# Changing a nanobody against a cell wall hydrolase

The target is a cell wall hydrolase, or possibly one domain of it: MMGTALLCLAMNVYHEARGETMTGQYAVAHVVMNRVEDRRWPNDVCKVVKQRKSKTKCQFSWWCDGKSDRPKEEYAWYYAQMIATDVIKGNVPDFTGGSTHYHASNVKPYWADKMLYQGDFGTHYFFREYANFPLTK

Starting nanobody, numbered sequentially along the chain: QVQLQESGGGLVQPGGSLRLSCIASGRIDSIYYMGWFRQVPGKERTFVSGIFWDDDFEYYVNSVKGRFTISRDRAKNTVYLQMNSLKPEDTAVYYCAAHRRGRFKMYWGQGTQVTVSS

Computed backbone of the complex, before any changes:
């Protein structure tokens, strides 16, 4: 049985990363948890996952894209749940260096030059903000 | 089920080296992660190093980077921890851990003692 935070994290892993290596999927899960611990984001897993940028745009686009969120790929959904469990229980600790942002290797978001690169995990580049920025949570 | 057996612990002087081994047996075909944790009496077990089996991604707690190396032998279903430049603060019971697809819990070995003292 899965609690609300676990379900939200698993849904995000499924939709954001189900085609990635296990390393990439764990990394995406850790970004959510790192945001929860960062004062600039909500301190609740589901609020982080469902956070909006605007009325029609979300931090994670699958939440706002108007399509069914139901996980249709059974094995990928099962693996997403396992990964979320491990991350919430601390069985696989954060290896992303506290990353709060990531982007696919084939895009150039404006914020990437302003953040600290932490590594490649799967096919994505991961970043965190500088520690000396004002607290925003 | 997965059974894990650690070996290679012992007593060593500061600056010395040890190589820990962990052999996995049982339902090992679905293992995707193995790692090492350590525990000092009266404290929580803490992460040392891990490796993901699908892409061999290795990672380490900061206090051991550059001194410890995790590796594996796919044919023997064995993971190793090469520990160089050992310090007294590395003294602990070292536990092997594994996670496999299809289970929500981590499997643990019995532990092997590492003692670093002069």
């Amino acid at each position: 049985m899965m609690g609300t935070a676990l379900l939200c994290l698993a849904m995000n892993v499924y939709h954001e990363a189900r085609g990635e290596t296990m390393t990439g999927q764990y990394a995406v899960a850790h970004v959510v948890m790192n945001r929860v611990e960062d004062r600039r984001w909500p301190n609740d897993v589901c609020k982080v996952v469902k956070q909006r940028k605007s009325k029609t745009k979300c931090q994670f686009s699958w939440w706002c894209d108007g399509k069914s969120d139901r996980p249709k790929e059974e094995y990928a959904w099962y693996y997403a749940q396992m990964i979320a469990t491990d991350v919430i229980k601390g069985n696989v600790p954060d290896f992303t260096g506290g990353s709060t942002h990531y982007h696919a290797s084939n895009v150039k978001p404006y914020w990437a030059d302003k953040m600290l690169y932490q590594g490649d995990f799967g096919t994505h580049y991961f970043f965190r903000e500088y520690a000396n920025f004002p607290l925003t949570k | 089920q997965v059974q894990l057996q650690e070996s290679g612990g012992g007593l060593v002087q500061p600056g010395g080296s040890l190589r820990l081994s962990c052999i996995a047996s049982g339902r090992i075909d679905s293992i995707y992660y193995m790692g090492w944790f350590r525990q000092v009496p009266g404290k929580e077990r803490t992460f040392v190093s891990g490796i993901f089996w699908d892409d061999d991604f290795e990672y380490y707690v900061n206090s051991v980077k550059g001194r410890f190396t995790i590796s594996r032998d796919r044919a023997k279903n064995t993971v190793y921890l090469q520990m160089n430049s050992l310090k007294p603060e590395d003294t602990a019971v070292y536990y092997c851990a594994a996670h496999r697809r299809g289970r929500f819990k981590m499997y643990w070995g019995q532990g092997t003692q590492v003692t670093v003292s002069s």

Every structure and binding outcome described here was predicted by computation, not measured.

## 1. F52Y+F104M+M106T

The first candidate combined F52Y in the binder's CDR2 with F104M+M106T in CDR3, and it scored below the starting design. Neither nanobody could be placed reliably on the target, so there were no contacts to explain the difference. The changes were dropped.

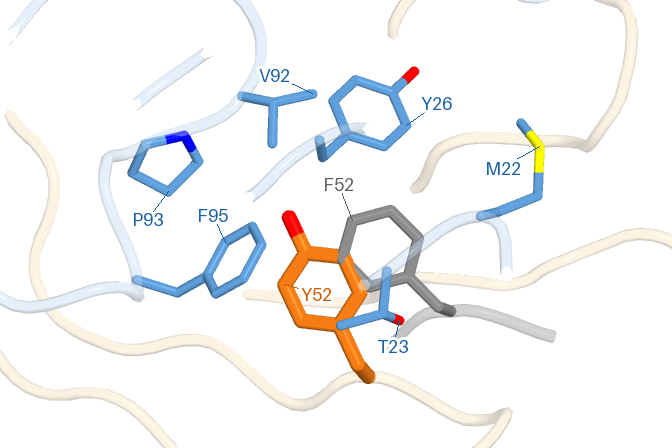
F52Y, with the old side chain in gray, the new one in orange, and target residues including T23, Y26 and F95 in blue. Throughout, dashed lines are the polar contacts of just the one model drawn; the text follows the consensus of the predictions, so the two can differ.

## 2. F57Y

F57Y, in CDR2, left predicted binding essentially unchanged. Whereas the starting design had no settled position, this candidate laid Y57 against target T23, F95 and F121, a plausible seat for an aromatic ring. The added hydroxyl brought no evident advantage, and F57 stayed.

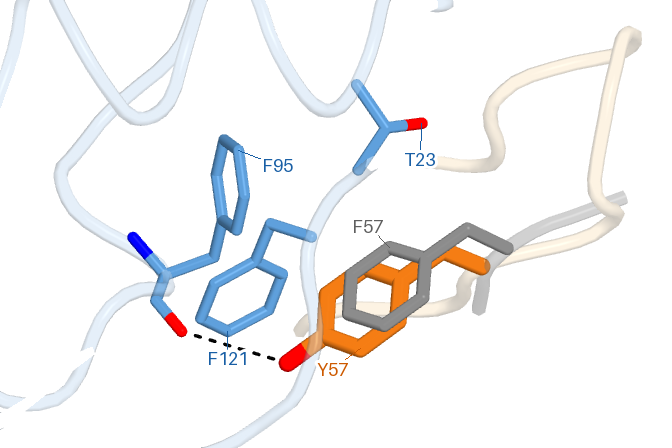
F57Y beside target T23, F95 and F121.

## 3. F52H

F52H was predicted to impair binding and was not kept. Histidine put a smaller, more polar ring into CDR2, but with the docking uncertain both before and after, the loss could not be traced to any contact.

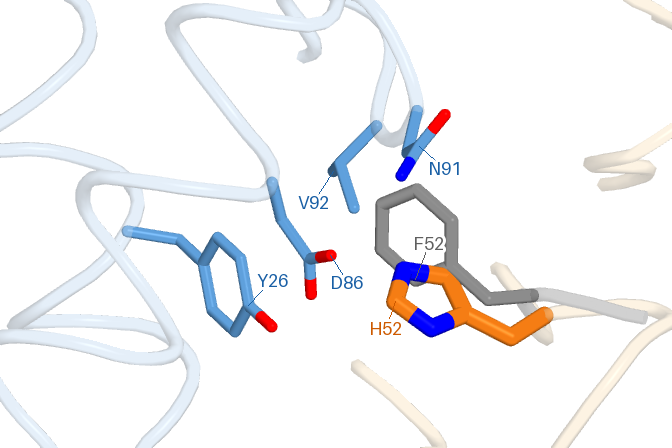
F52H near target Y26, D86, N91 and V92, with the old binder superimposed on the new pose.

## 4. F52Y+D55F+F57E

The CDR2 combination F52Y+D55F+F57E was computed to be unfavorable. It added a hydroxyl at 52 and effectively made an acid and an aromatic ring trade places. No dependable binding mode emerged to interpret, and the starting nanobody remained the best design so far.

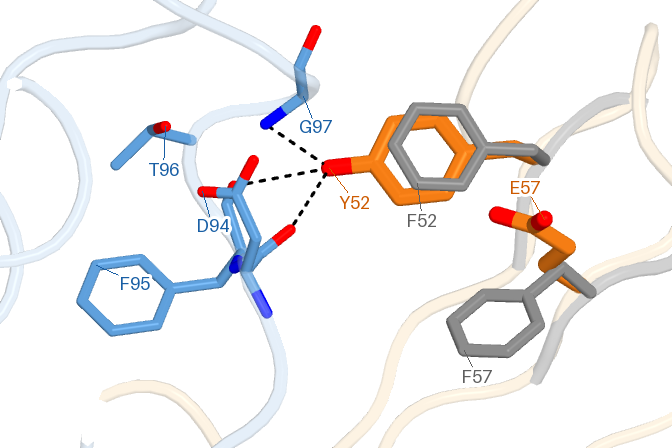
F52Y+F57E near target D94, F95, T96 and G97, with the old binder superimposed on the new pose.

## 5. M106L

M106L, in CDR3, scored about level with the starting design. The methionine had no reliable placement, while the leucine rested against target N91. That contact did not translate into a gain for this conservative swap, which was set aside.

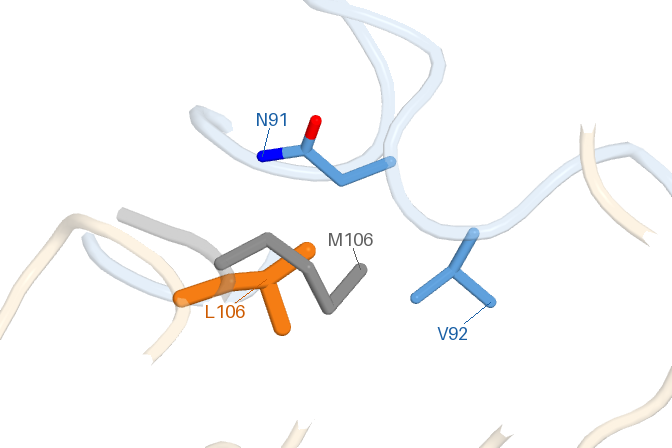
M106L beside target N91 and V92.

## 6. D54E+H99R

D54E+H99R was predicted to improve binding and became the best design so far. In place of an uncertain docking, E54 in CDR2 now lay against target T21 and hydrogen-bonded to the backbone of target M22. R99 in CDR3 leaned on target D86 and formed a salt bridge with it. Both longer side chains may have helped by reaching polar partners, though this candidate could not separate their effects.

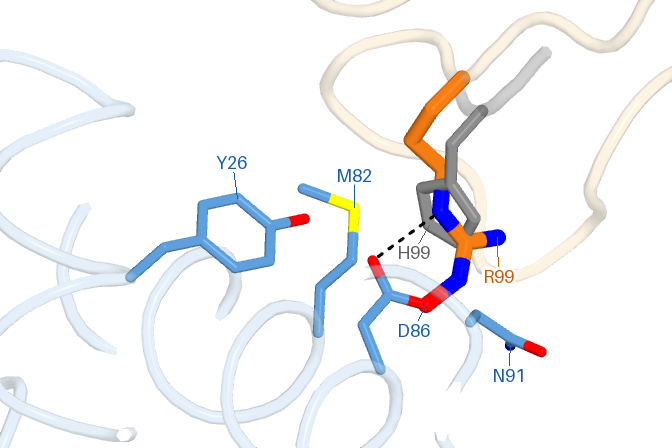
H99R among target Y26, M82, D86 and N91.

## 7. F57E+R99N

F57E+R99N scored far below the best design so far and was discarded. Binder F57 had covered target T23, F95 and F121, and R99 had paired with target D86; afterward the nanobody had no well-defined position. Putting a carboxylate on a largely nonpolar patch and removing the charge opposite an aspartate were both plausible causes.

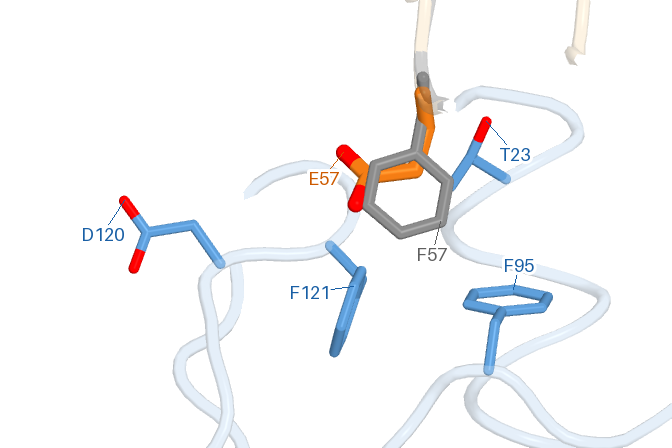
F57E near target T23, F95, D120 and F121, with the candidate overlaid on the earlier pose.

## 8. Y32D

Y32D, in CDR1, was expected to reduce affinity and was not adopted. The tyrosine had touched target M22, Y26 and M82, with a hydrogen bond to Y26. With aspartate, the docking became unreliable. A negative charge was probably ill suited to a spot lined by methionines and close to target D86.

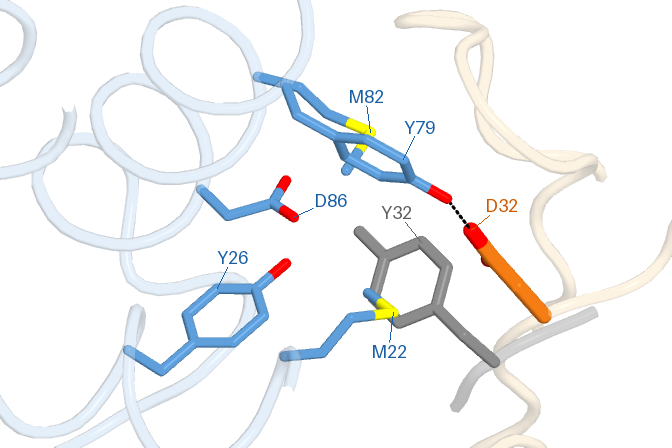
Y32D among target M22, Y26, Y79, M82 and D86.

## 9. R101F

The CDR3 change R101F was computed to be favorable and was carried forward. Arginine had contacted only target Y79, whereas phenylalanine reached both Y79 and M22. An uncharged ring likely matched this aromatic and sulfur-containing surface better. Elsewhere, binder F52 gained contact with target M22, and the backbone of binder R103 hydrogen-bonded to target Y78.

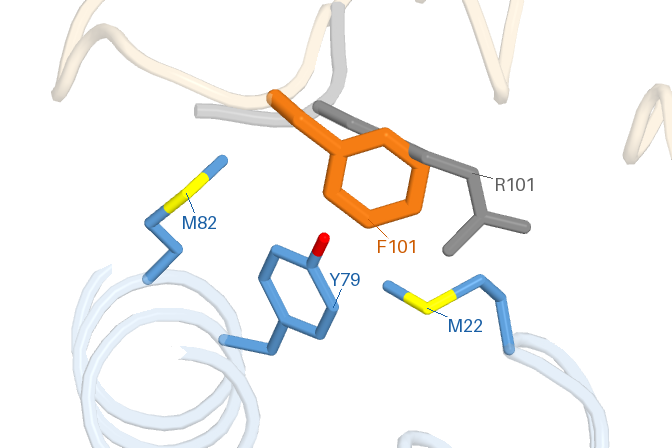
R101F beside target M22, Y79 and M82.

## 10. Y32G

Y32G scored above the best design so far and took its place. Glycine gave up the tyrosine's contacts with target M22, Y26 and M82 and made no lasting ones of its own. However, neighboring Y33 now pressed against target D86 and hydrogen-bonded to it, and framework F37 reached target N91.

In exchange, binder F52 left target M22, binder Y59 lost a hydrogen bond to the backbone of target P93, and R99 kept only its salt bridge to D86. Removing the bulky ring, without adding a charge as aspartate had, may have let CDR1 settle more comfortably.

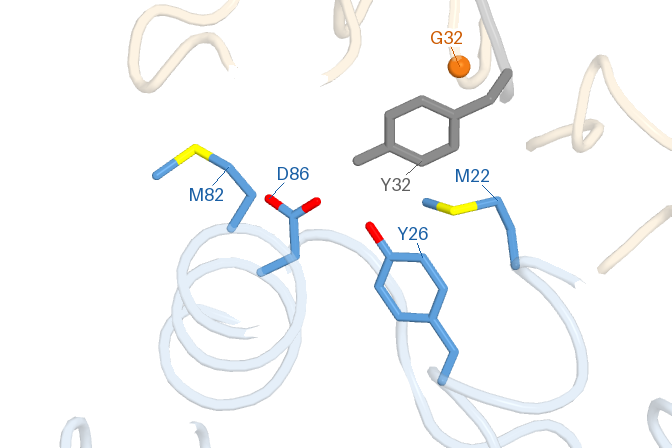
Y32G with target M22, Y26, M82 and D86.

## 11. F57V+F104R

F57V+F104R was predicted to impair binding severely and was dropped. Valine still touched target T23, F95 and F121, though with less surface to offer than a ring. In CDR3, position 104 traded phenylalanine's contact with target M82 for arginine's with target Y78, and binder Y33 no longer sat snugly on target D86. Either change could have contributed.

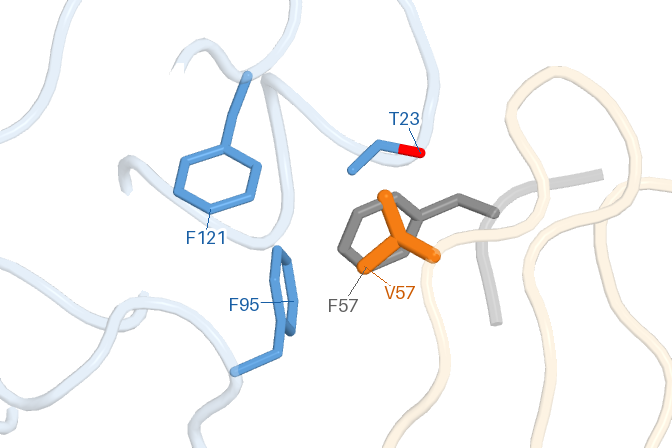
F57V against target T23, F95 and F121.

## 12. Y33R

A large drop in affinity was expected from Y33R, so the tyrosine stayed. Y33 had hydrogen-bonded to target D86 while lying against both D86 and V92. Arginine made a salt bridge to D86 but lost that packing. Since binder R99 already supplied a positive charge here, a second was probably poor compensation for the ring.

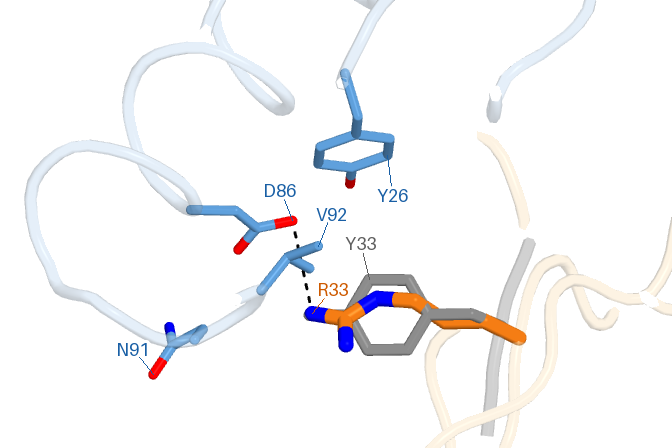
Y33R among target Y26, D86, N91 and V92.

## 13. F52L

F52L was computed to be strongly unfavorable and was rejected. Phenylalanine had spanned target T23, Y26, V92 and F95, while leucine reached only the first two. Binder D55 gained contacts with target M22 and T23, including hydrogen bonds to their backbones, but binder Y33 lost its hold on target D86 and E54 left target T21. Hydrophobicity alone seemed insufficient; the broad ring apparently helped seat the neighboring residues too.

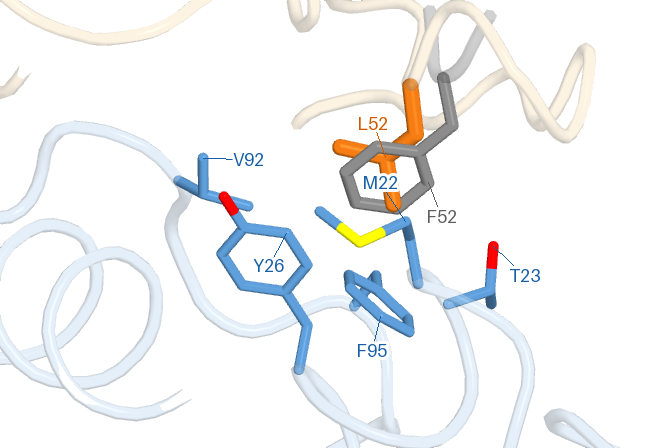
F52L among target M22, T23, Y26, V92 and F95.

## 14. F57V

On its own, F57V scored below the best design so far and was not kept. Valine retained target T23 and F95 but fell short of F121, suggesting that the ring's reach mattered. Binder D55 picked up target T23, while Y33 lost its packing against target D86. The penalty was milder than in candidate 11, implying that F104R had added to the loss there.

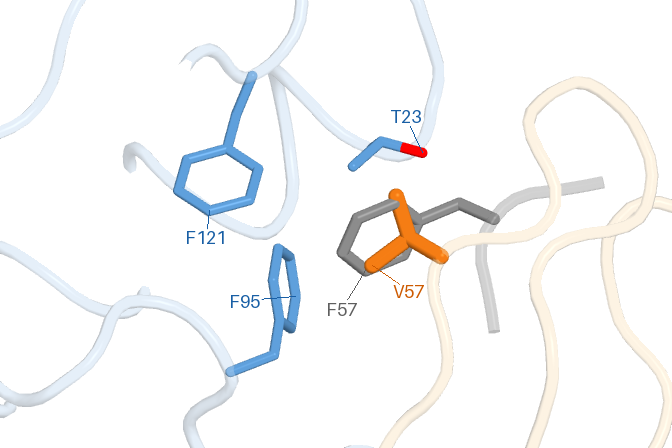
F57V with target T23, F95 and F121.

## 15. Y33K+F52M+Y59S

Y33K+F52M+Y59S was expected to reduce affinity sharply and was discarded. Binder Y59 in CDR2 had lain across target V92, P93 and F95, and Y33 and F52 had also converged on V92. Without these rings, the nanobody could no longer be placed with confidence. Flexible or small side chains presumably could not rebuild that aromatic surface, although the cost of each was not resolved.

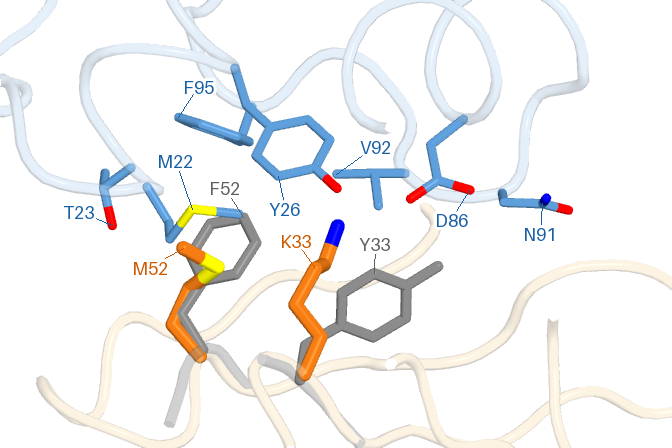
Y33K+F52M near target Y26, D86, V92 and F95, with the candidate overlaid on the earlier pose.

## 16. R99H

The reversion R99H scored far below the best design so far, and arginine was retained. Histidine still touched target D86, but a hydrogen bond replaced the salt bridge. Binder Y33 also lost D86 and F37 lost target N91, while F104 gained target K89. This single change pointed to arginine's charge and length as important for organizing the interface around D86.

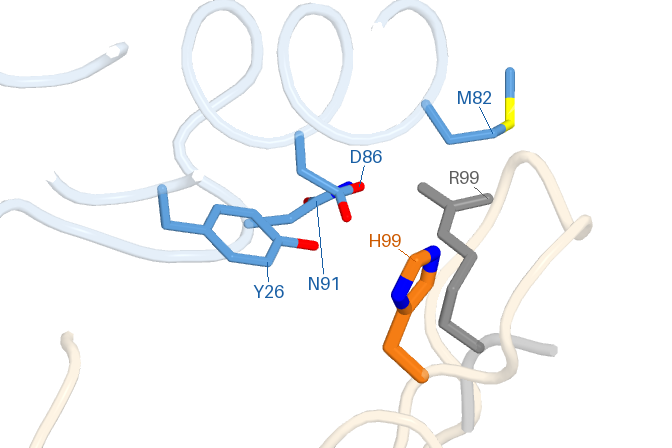
R99H among target Y26, M82, D86 and N91.

## 17. Y33W+W53L+F104G

Y33W+W53L+F104G, one change in each CDR, was computed to be highly unfavorable and was dropped. Tryptophan at 33 kept target V92 but lost D86. Position 53 had no persistent contact before or after, and glycine at 104 gave up target M82.

Binder F37 and Y59 also lost packing along the target's N91 to P93 stretch, although R99 gained some on target D86 and F101 on target Y26. Losing the Y33 hydroxyl was a plausible cause, but the changes were not isolated.

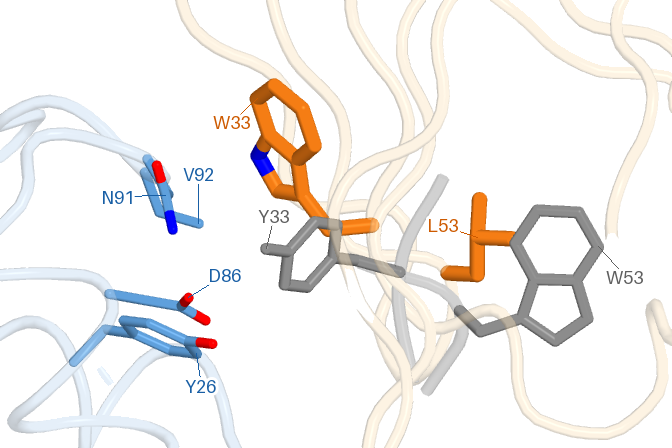
Y33W+W53L with target Y26, D86, N91 and V92.

## 18. R100A+F104G+M106L

R100A+F104G+M106L, all in CDR3, was expected to enhance affinity and was kept. Position 100 made no stable contact as either residue. G104 exchanged the ring's contact with target M82 for a backbone hydrogen bond to target Y78, and L106 settled against target N91, which methionine had only grazed.

Binder Y33 gained target Y26, F52 regained target M22, and D55 hydrogen-bonded to target T21 as E54 let go of T21 and M22. The gain belonged to the combination, though it suggested that F104G alone was unlikely to explain candidate 17.

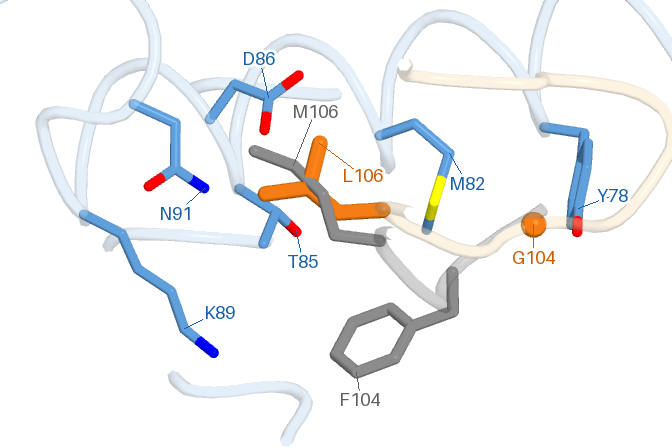
F104G+M106L near target Y78, M82, K89 and N91.

## The resulting design

Candidate 18 was the best overall. It carried Y32G+D54E+H99R+R100A+R101F+F104G+M106L, scored far above the start and had a confidently predicted interface.

Its sequence: QVQLQESGGGLVQPGGSLRLSCIASGRIDSIGYMGWFRQVPGKERTFVSGIFWEDDFEYYVNSVKGRFTISRDRAKNTVYLQMNSLKPEDTAVYYCAARAFGRGKLYWGQGTQVTVSS

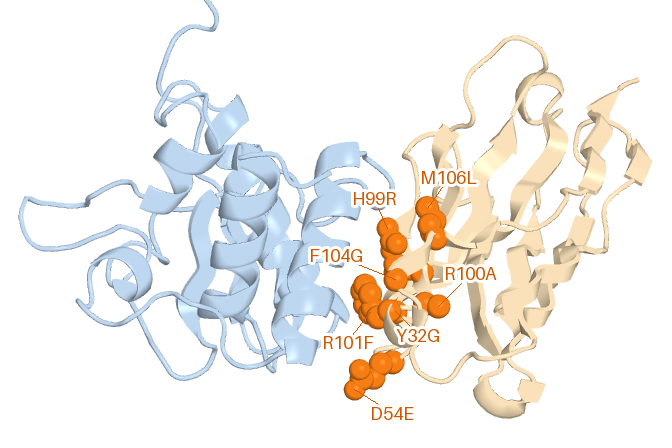
The whole final complex, with the target in pale blue, the binder in pale orange and the side chains that differ from the start as orange spheres.

## What this target wants from a binder

The predictions favored aromatic cover for the target's largely nonpolar surface. Binder F52 bridged target M22, T23, Y26, V92 and F95, F57 extended to target F121, and F101 lay on target M22, Y79 and M82. Binder Y59, L106 and framework F37 and F47 lined the target's N91 to P93 loop, though their individual worth was not established.

The favored polar anchor was target D86, held by a salt bridge from R99 and a hydrogen bond from Y33. Binder D55 added hydrogen bonds to target T21 and T23. Glycine was preferred at 32, and at 104 as part of a combination with A100 and L106.

The predictions argued against smaller aliphatic side chains at 52 or 57, an acid at 32, arginine at 33 and histidine at 99. Glutamate at 57, arginine at 104 and lysine or tryptophan at 33 appeared only in unfavorable combinations, so the case against them was less direct.